A tryptophan on a helix of today's target, a DUF2493 domain-containing protein from Actinomycetes, lay ringed by side chains from the starting nanobody. Nearby were a second tryptophan, a glutamine and a histidine.

The target sequence: MTTPRVLVTGSRTWTDTTVIRDALAKIWQWRPDTVLVTGACPRGADRLAEECWTHWGGQIEQWLADWDRHGRAAGFRRNEHMVAAGADYCLAFIHDNSRGATHCAQAAQRAGIHTVIHRNCHSSTTKD

The starting nanobody: EVQLVESGGGLVQAGGSLRLSCVASGIISDEVLQAWYRQPPGNERDWVATILDDKTKYADSVKGRFTVSRDNAKNTLYLQMNSLEPEDTATYYCWDNRNNIWGQGTLVTVSS

This is the structural model for those sequences.
Amino acid sequence: MTTPRVLVTGSRTWTDTTVIRDALAKIWQWRPDTVLVTGACPRGADRLAEECWTHWGGQIEQWLADWDRHGRAAGFRRNEHMVAAGADYCLAFIHDNSRGATHCAQAAQRAGIHTVIHRNCHSSTTKD
Amino acid sequence: EVQLVESGGGLVQAGGSLRLSCVASGIISDEVLQAWYRQPPGNERDWVATILDDKTKYADSVKGRFTVSRDNAKNTLYLQMNSLEPEDTATYYCWDNRNNIWGQGTLVTVSS
Repeated sequence: MTTPRVLVTGSRTWTDTTVIRDALAKIWQWRPDTVLVTGACPRGADRLAEECWTHWGGQIEQWLADWDRHGRAAGFRRNEHMVAAGADYCLAFIHDNSRGATHCAQAAQRAGIHTVIHRNCHSSTTKD
Repeated sequence: EVQLVESGGGLVQAGGSLRLSCVASGIISDEVLQAWYRQPPGNERDWVATILDDKTKYADSVKGRFTVSRDNAKNTLYLQMNSLEPEDTATYYCWDNRNNIWGQGTLVTVSS
């Protein structure tokens, strides 16, 4: 069996750790040997997901953007390369319609990767 | 409030076995992700094993020798340690994901 790969993309402004933790727990229940694939953003969804998964002993694979070579397009190019490398699932954590996270999630969907989108909006109040 | 209490540590000869227990007091969670870490003398804590339901993962250094398990009825996490080596000497901690809490630790000393 090949090692599963789960792509994480998300907003640099994502702060809800509980949503990320719960989503990753489902991946663990499926296959704890999953490699978590991220864009290595130093804050937001990438950072929170990496911290959570590594605390559980999970393995991560980081795809760094080459800002020196591609300038402002580096993030989008990195996202395209990440998606092209393939994944079994994509987890997206999108706050306020983040351009980078939305682009990556859409690219994953077009590539046929099963994509789960979690949205967070600044103005929402949930009635229980 | 949740508290974790480890037990079962002690002095054991290389090649021996030991079973650690971690009893959780307080609220029982339906989805319990727990882990064992260890801290060798003078070093940082290292991850050892994680369990959620029946899904486990182990550090490479302990694979095949250690087994993590959980008895939900007793709210207890176990670590069965076989074929112990002197490099396994450490204080062993259990950790609970939901509450982000640690136990006090139990010392395991493996003599050659």

Every structure and outcome you will hear about came from prediction, and none from experiment. Numbering runs sequentially along each chain, without an antibody scheme. That central tryptophan was the target's Trp56. Each mutation was made in the nanobody and judged against the best design so far, the incumbent.

## Glycine at 31

Within the binder, p.Glu31Gly decreased predicted affinity. Glu31, in CDR1, had hydrogen-bonded to the target's Gln29, whereas glycine kept no lasting contact. It may also have loosened the loop.

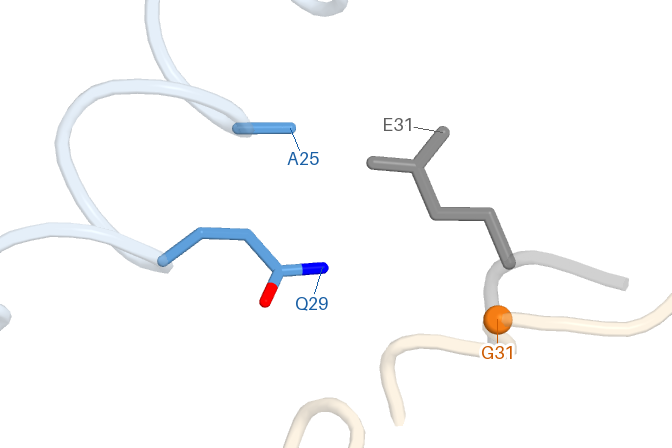
Here is p.Glu31Gly near the target's Ala25 and Gln29, with the old side chain gray, the new orange and target residues blue. Each close-up shows one of several predicted models, with close polar atoms joined by dashes; the text goes by what most predictions agree on, which may be fewer bonds.

## Proline at 31

For p.Glu31Pro, the prediction was favorable, and this became the incumbent. Proline also gave up the Gln29 bond and only grazed the target's Ala25, while the binder's Lys57 lost contact with the target's Pro32. So the contacts did not explain the gain. Given the glycine result, I would suspect a helpful stiffening of the loop.

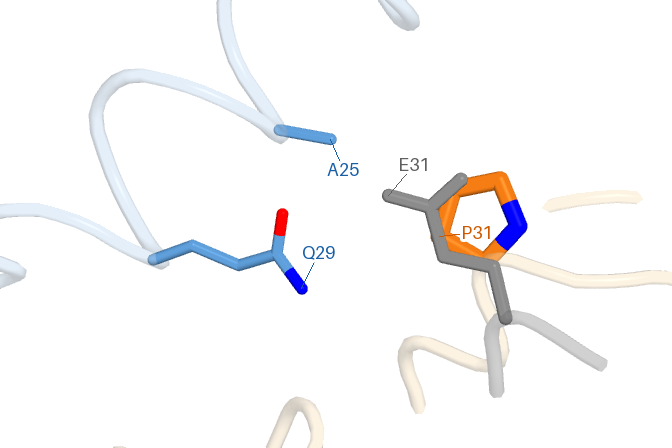
This shows p.Glu31Pro with the target's Ala25 and Gln29.

## Leucine at 53

Next to be modeled was p.Asp53Leu, and it appeared to impair binding severely. Asp53, in CDR2, had hydrogen-bonded to the target's Gln29; with leucine, the nanobody could not be placed reliably. A larger, greasy side chain probably suited this polar spot poorly.

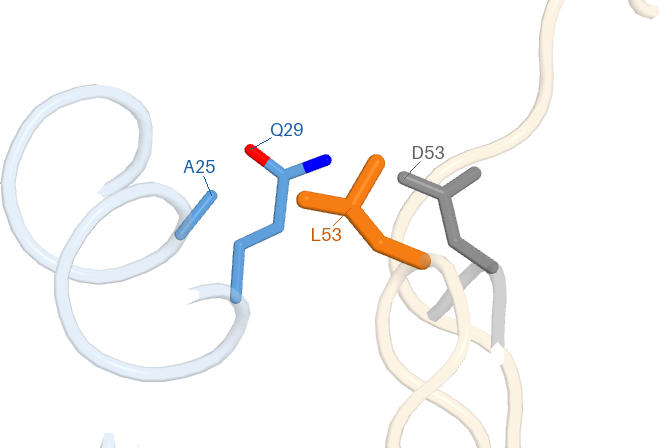
Here p.Asp53Leu is laid onto the earlier pose, beside the target's Ala25 and Gln29.

## Histidine at 95

Variant p.Trp95His was predicted to be strongly affinity-lowering. Trp95, in CDR3, had rested against the target's His55 and Trp56, and the mutant gave no trustworthy complex. Histidine's smaller, more polar ring presumably could not replace that broad surface.

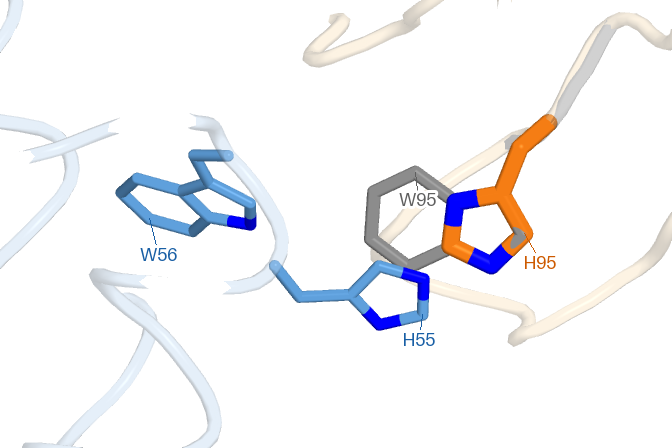
This overlays p.Trp95His on the earlier pose, with the target's His55 and Trp56.

## Isoleucine at 56

The p.Thr56Ile change increased predicted affinity and was carried forward. The binder's Thr56, in CDR2, had brushed the target's Trp28 and Pro32, and isoleucine brushed only Pro32. Such faint contacts offered no explanation, although trading a hydroxyl for hydrocarbon may have helped the binder locally.

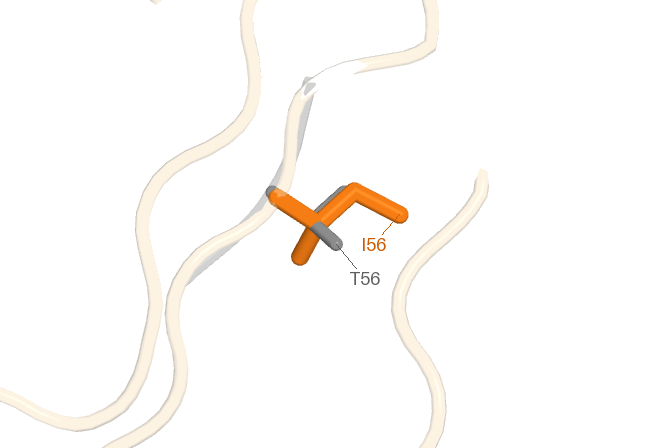
This is p.Thr56Ile, with no target residue close enough to draw.

## Aspartate at 56

For p.Ile56Asp, the computed effect was highly unfavorable. Aspartate skimmed the target's Pro32 just as isoleucine had, but the binder's framework Tyr37 lost its hydrogen bond to the target's His55. The effect seemed indirect: perhaps a charged side chain unsettled this stretch of CDR2.

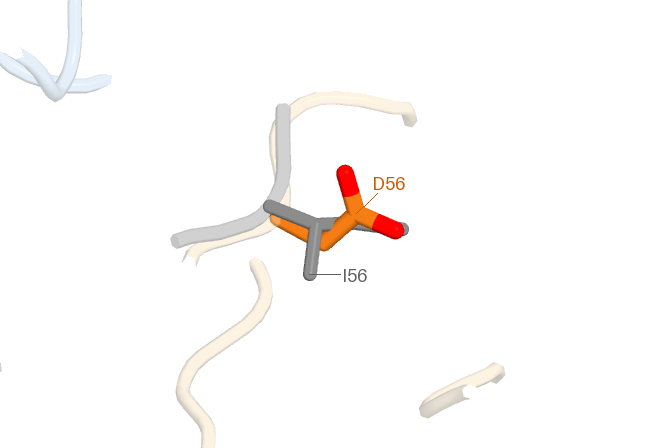
This is p.Ile56Asp, again without a target residue near enough to show.

## Arginine at 50

When p.Thr50Arg was modeled, it appeared to weaken binding drastically. Thr50, in CDR2, had nestled against the target's Trp28 and Trp56 and hydrogen-bonded to the Trp56 backbone. Arginine left no credible docking, most likely because a long, charged chain could not fit there.

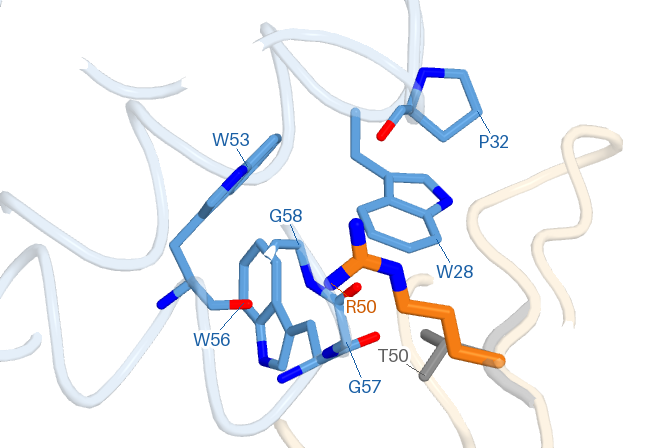
Here p.Thr50Arg is superimposed on the earlier pose, among the target's Trp28, Pro32, Trp53, Trp56, Gly57 and Gly58.

## Aspartate at 97

Variant p.Asn97Asp came out as affinity-enhancing in the prediction and became the incumbent. Asn97, in CDR3, had leaned on the target's Trp56 and hydrogen-bonded to it. Aspartate, nearly the same shape, did both and added a salt bridge to the target's Arg21, the likely source of the gain. The binder's Tyr37 lost its bond to His55 here too, so that loss alone hardly explained the result for p.Ile56Asp.

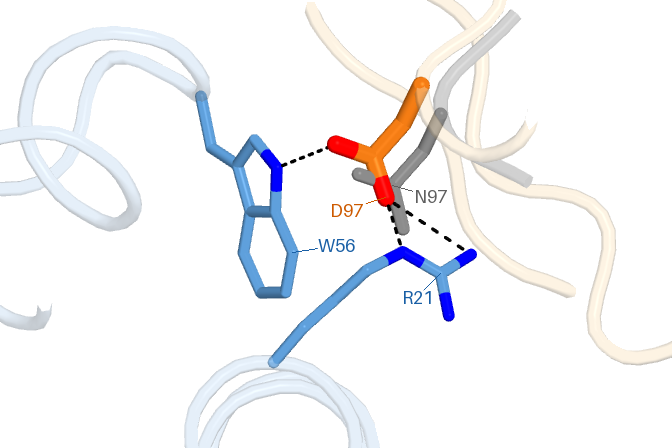
This shows p.Asn97Asp with the target's Arg21 and Trp56.

## Tryptophan at 97

The p.Asp97Trp change sharply decreased predicted affinity. Where aspartate had engaged the target's Arg21 and Trp56, tryptophan yielded no dependable arrangement of the chains. It removed the charge and probably crowded the site as well.

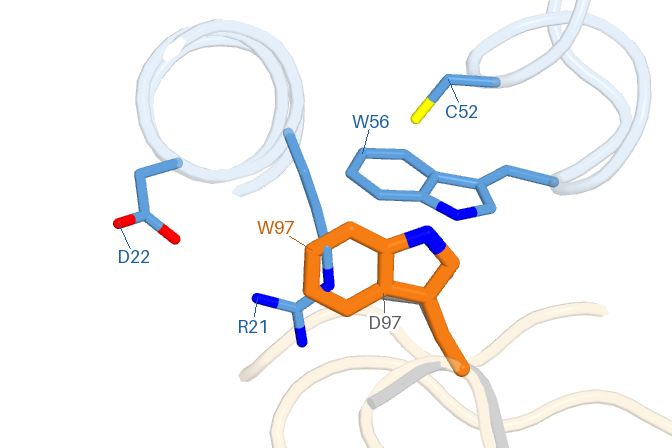
Here p.Asp97Trp is placed on the earlier pose, near the target's Arg21, Asp22, Cys52 and Trp56.

## Tyrosine at 33

For p.Leu33Tyr, the forecast was unfavorable. Leu33, in CDR1, had lain against the target's Trp56, and tyrosine reached Arg21 and Ala25 as well. But the binder's Leu52 traded its packing against the target's Gln29 for a backbone hydrogen bond to it and contact with Trp56, and the binder's Asp53 lost its Gln29 bond. The ring apparently gained its reach by disturbing CDR2.

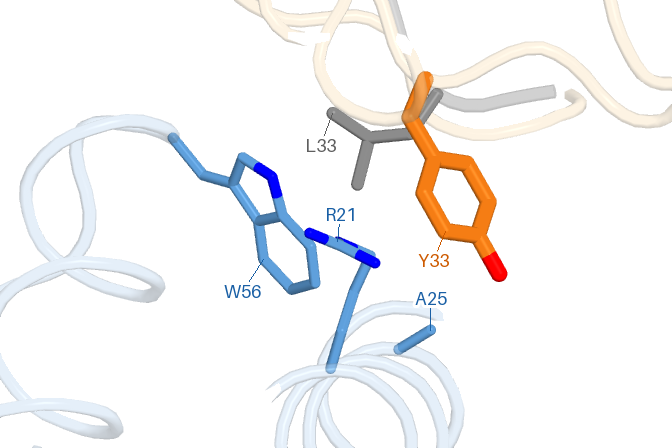
This shows p.Leu33Tyr with the target's Arg21, Ala25 and Trp56.

## Tyrosine at 52

The model of p.Leu52Tyr suggested greatly impaired binding. Leu52, in CDR2, had fitted against the target's Ala25, Trp28 and Gln29, while the tyrosine mutant found no convincing position. That patch of helix may have been too tight for a hydroxyl-tipped ring.

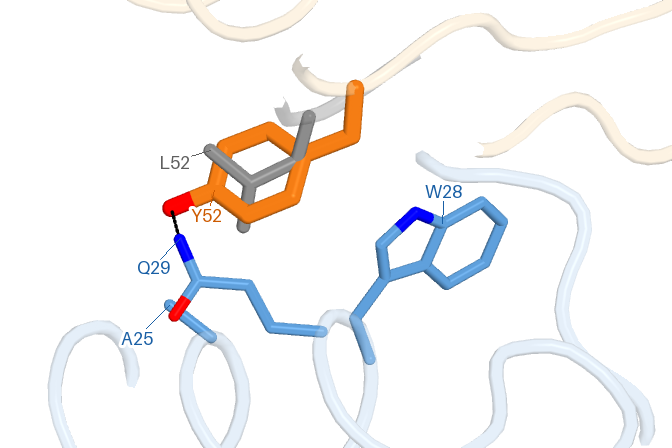
Here is p.Leu52Tyr with the target's Ala25, Trp28 and Gln29.

## Phenylalanine at 52

Variant p.Leu52Phe was computed to be affinity-lowering. Phenylalanine met the same target residues as leucine, Ala25, Trp28 and Gln29, so the contacts alone did not account for the drop. I inferred that a flat ring fitted less well, and that tyrosine's hydroxyl had compounded the problem.

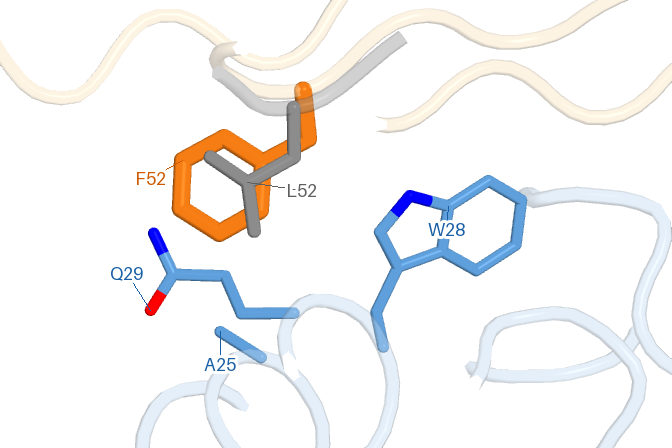
Here is p.Leu52Phe beside the target's Ala25, Trp28 and Gln29.

## Valine at 56

Within the binder, p.Ile56Val left predicted affinity essentially unaltered, so isoleucine stayed. In the incumbent it lightly touched the target's Trp28 and Pro32; valine grazed just Pro32. Either branched hydrocarbon seemed to serve.

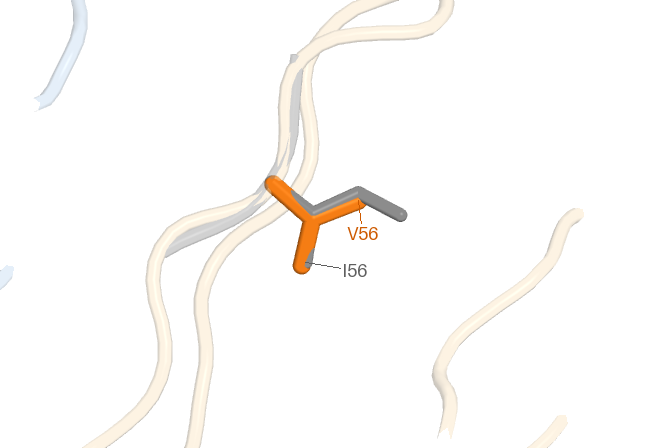
This is p.Ile56Val, with no target residue within drawing range.

## Isoleucine at 52

For p.Leu52Ile, the predicted effect was unfavorable. Isoleucine kept the target's Trp28, reached Trp56 and made a backbone hydrogen bond to Gln29, but gave up leucine's packing against Ala25 and Gln29. The binder's Asp53 and Lys55 also let go of the target's Gln29 and Pro32, respectively. Even at equal size, moving the branch point seemed to spoil the fit.

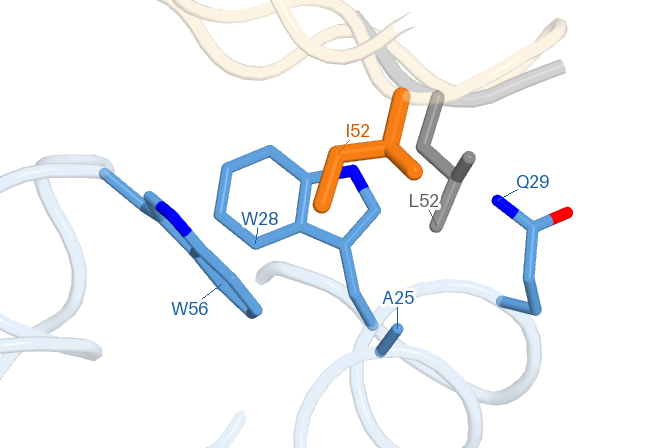
This shows p.Leu52Ile with the target's Ala25, Trp28, Gln29 and Trp56.

## Leucine at 98

Modeled next was p.Arg98Leu, which appeared to impair binding badly. Arg98, in CDR3, had sat near the target's Arg21, so you might have expected relief from repulsion. Instead, leucine made no persistent contact and the nanobody shifted on the target. The contacts left this unexplained; arginine may have supported the loop's shape.

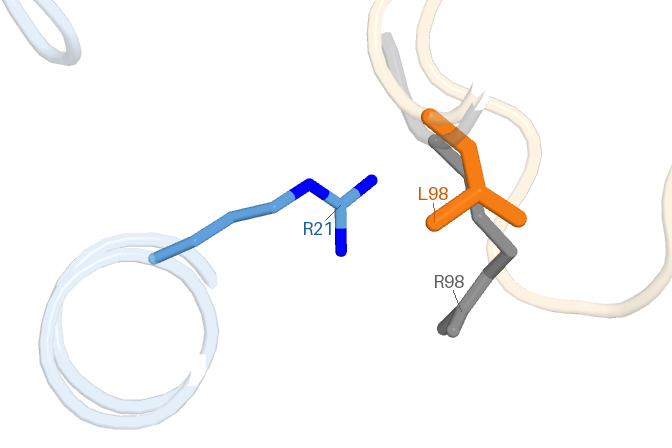
Here is p.Arg98Leu with the target's Arg21.

## Serine at 53

Variant p.Asp53Ser was predicted to be roughly affinity-preserving, and the incumbent stood. Aspartate's hydrogen bond to the target's Gln29 gave way to a glancing contact. That bond therefore looked dispensable, and leucine's earlier trouble more plausibly came from its bulk or greasiness.

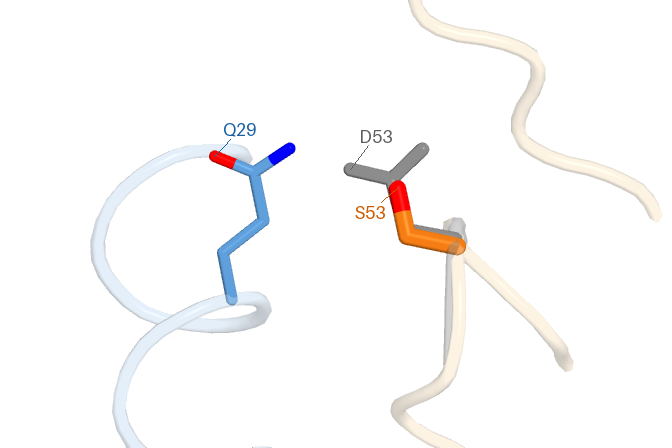
This shows p.Asp53Ser with the target's Gln29.

## What the predictions favored

The best design overall was p.Glu31Pro/p.Thr56Ile/p.Asn97Asp. Its predicted binding was far better than the starting nanobody's, and its interface was modeled with confidence.

The final sequence: EVQLVESGGGLVQAGGSLRLSCVASGIISDPVLQAWYRQPPGNERDWVATILDDKIKYADSVKGRFTVSRDNAKNTLYLQMNSLEPEDTATYYCWDDRNNIWGQGTLVTVSS

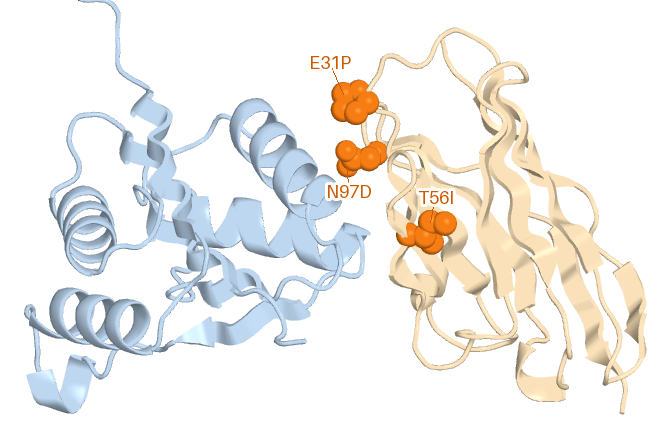
The whole final complex is shown with the target pale blue, the binder pale orange and the side chains that differ from the start as orange spheres.

So what did this target want? The predictions favored a close fit around its Trp56 and Trp28: on the binder, a broad aromatic at 95, a small threonine at 50, and leucines at 33 and 52. They also favored a compact acid at 97, pairing with the target's Arg21. The binder's Tyr37, Trp47, Lys55 and Lys57 hydrogen-bonded with the target's His55, Trp56, Trp28 and Gly57 in the final model, each through a backbone, but were never varied.

At the binder's margins, the models preferred proline at 31, a small polar residue at 53, isoleucine or valine at 56, and keeping arginine at 98 despite the like charge nearby. They argued against glycine at 31, leucine at 53 or 98, aspartate at 56, histidine at 95, isoleucine at 52, and added bulk at 33, 50, 52 or 97.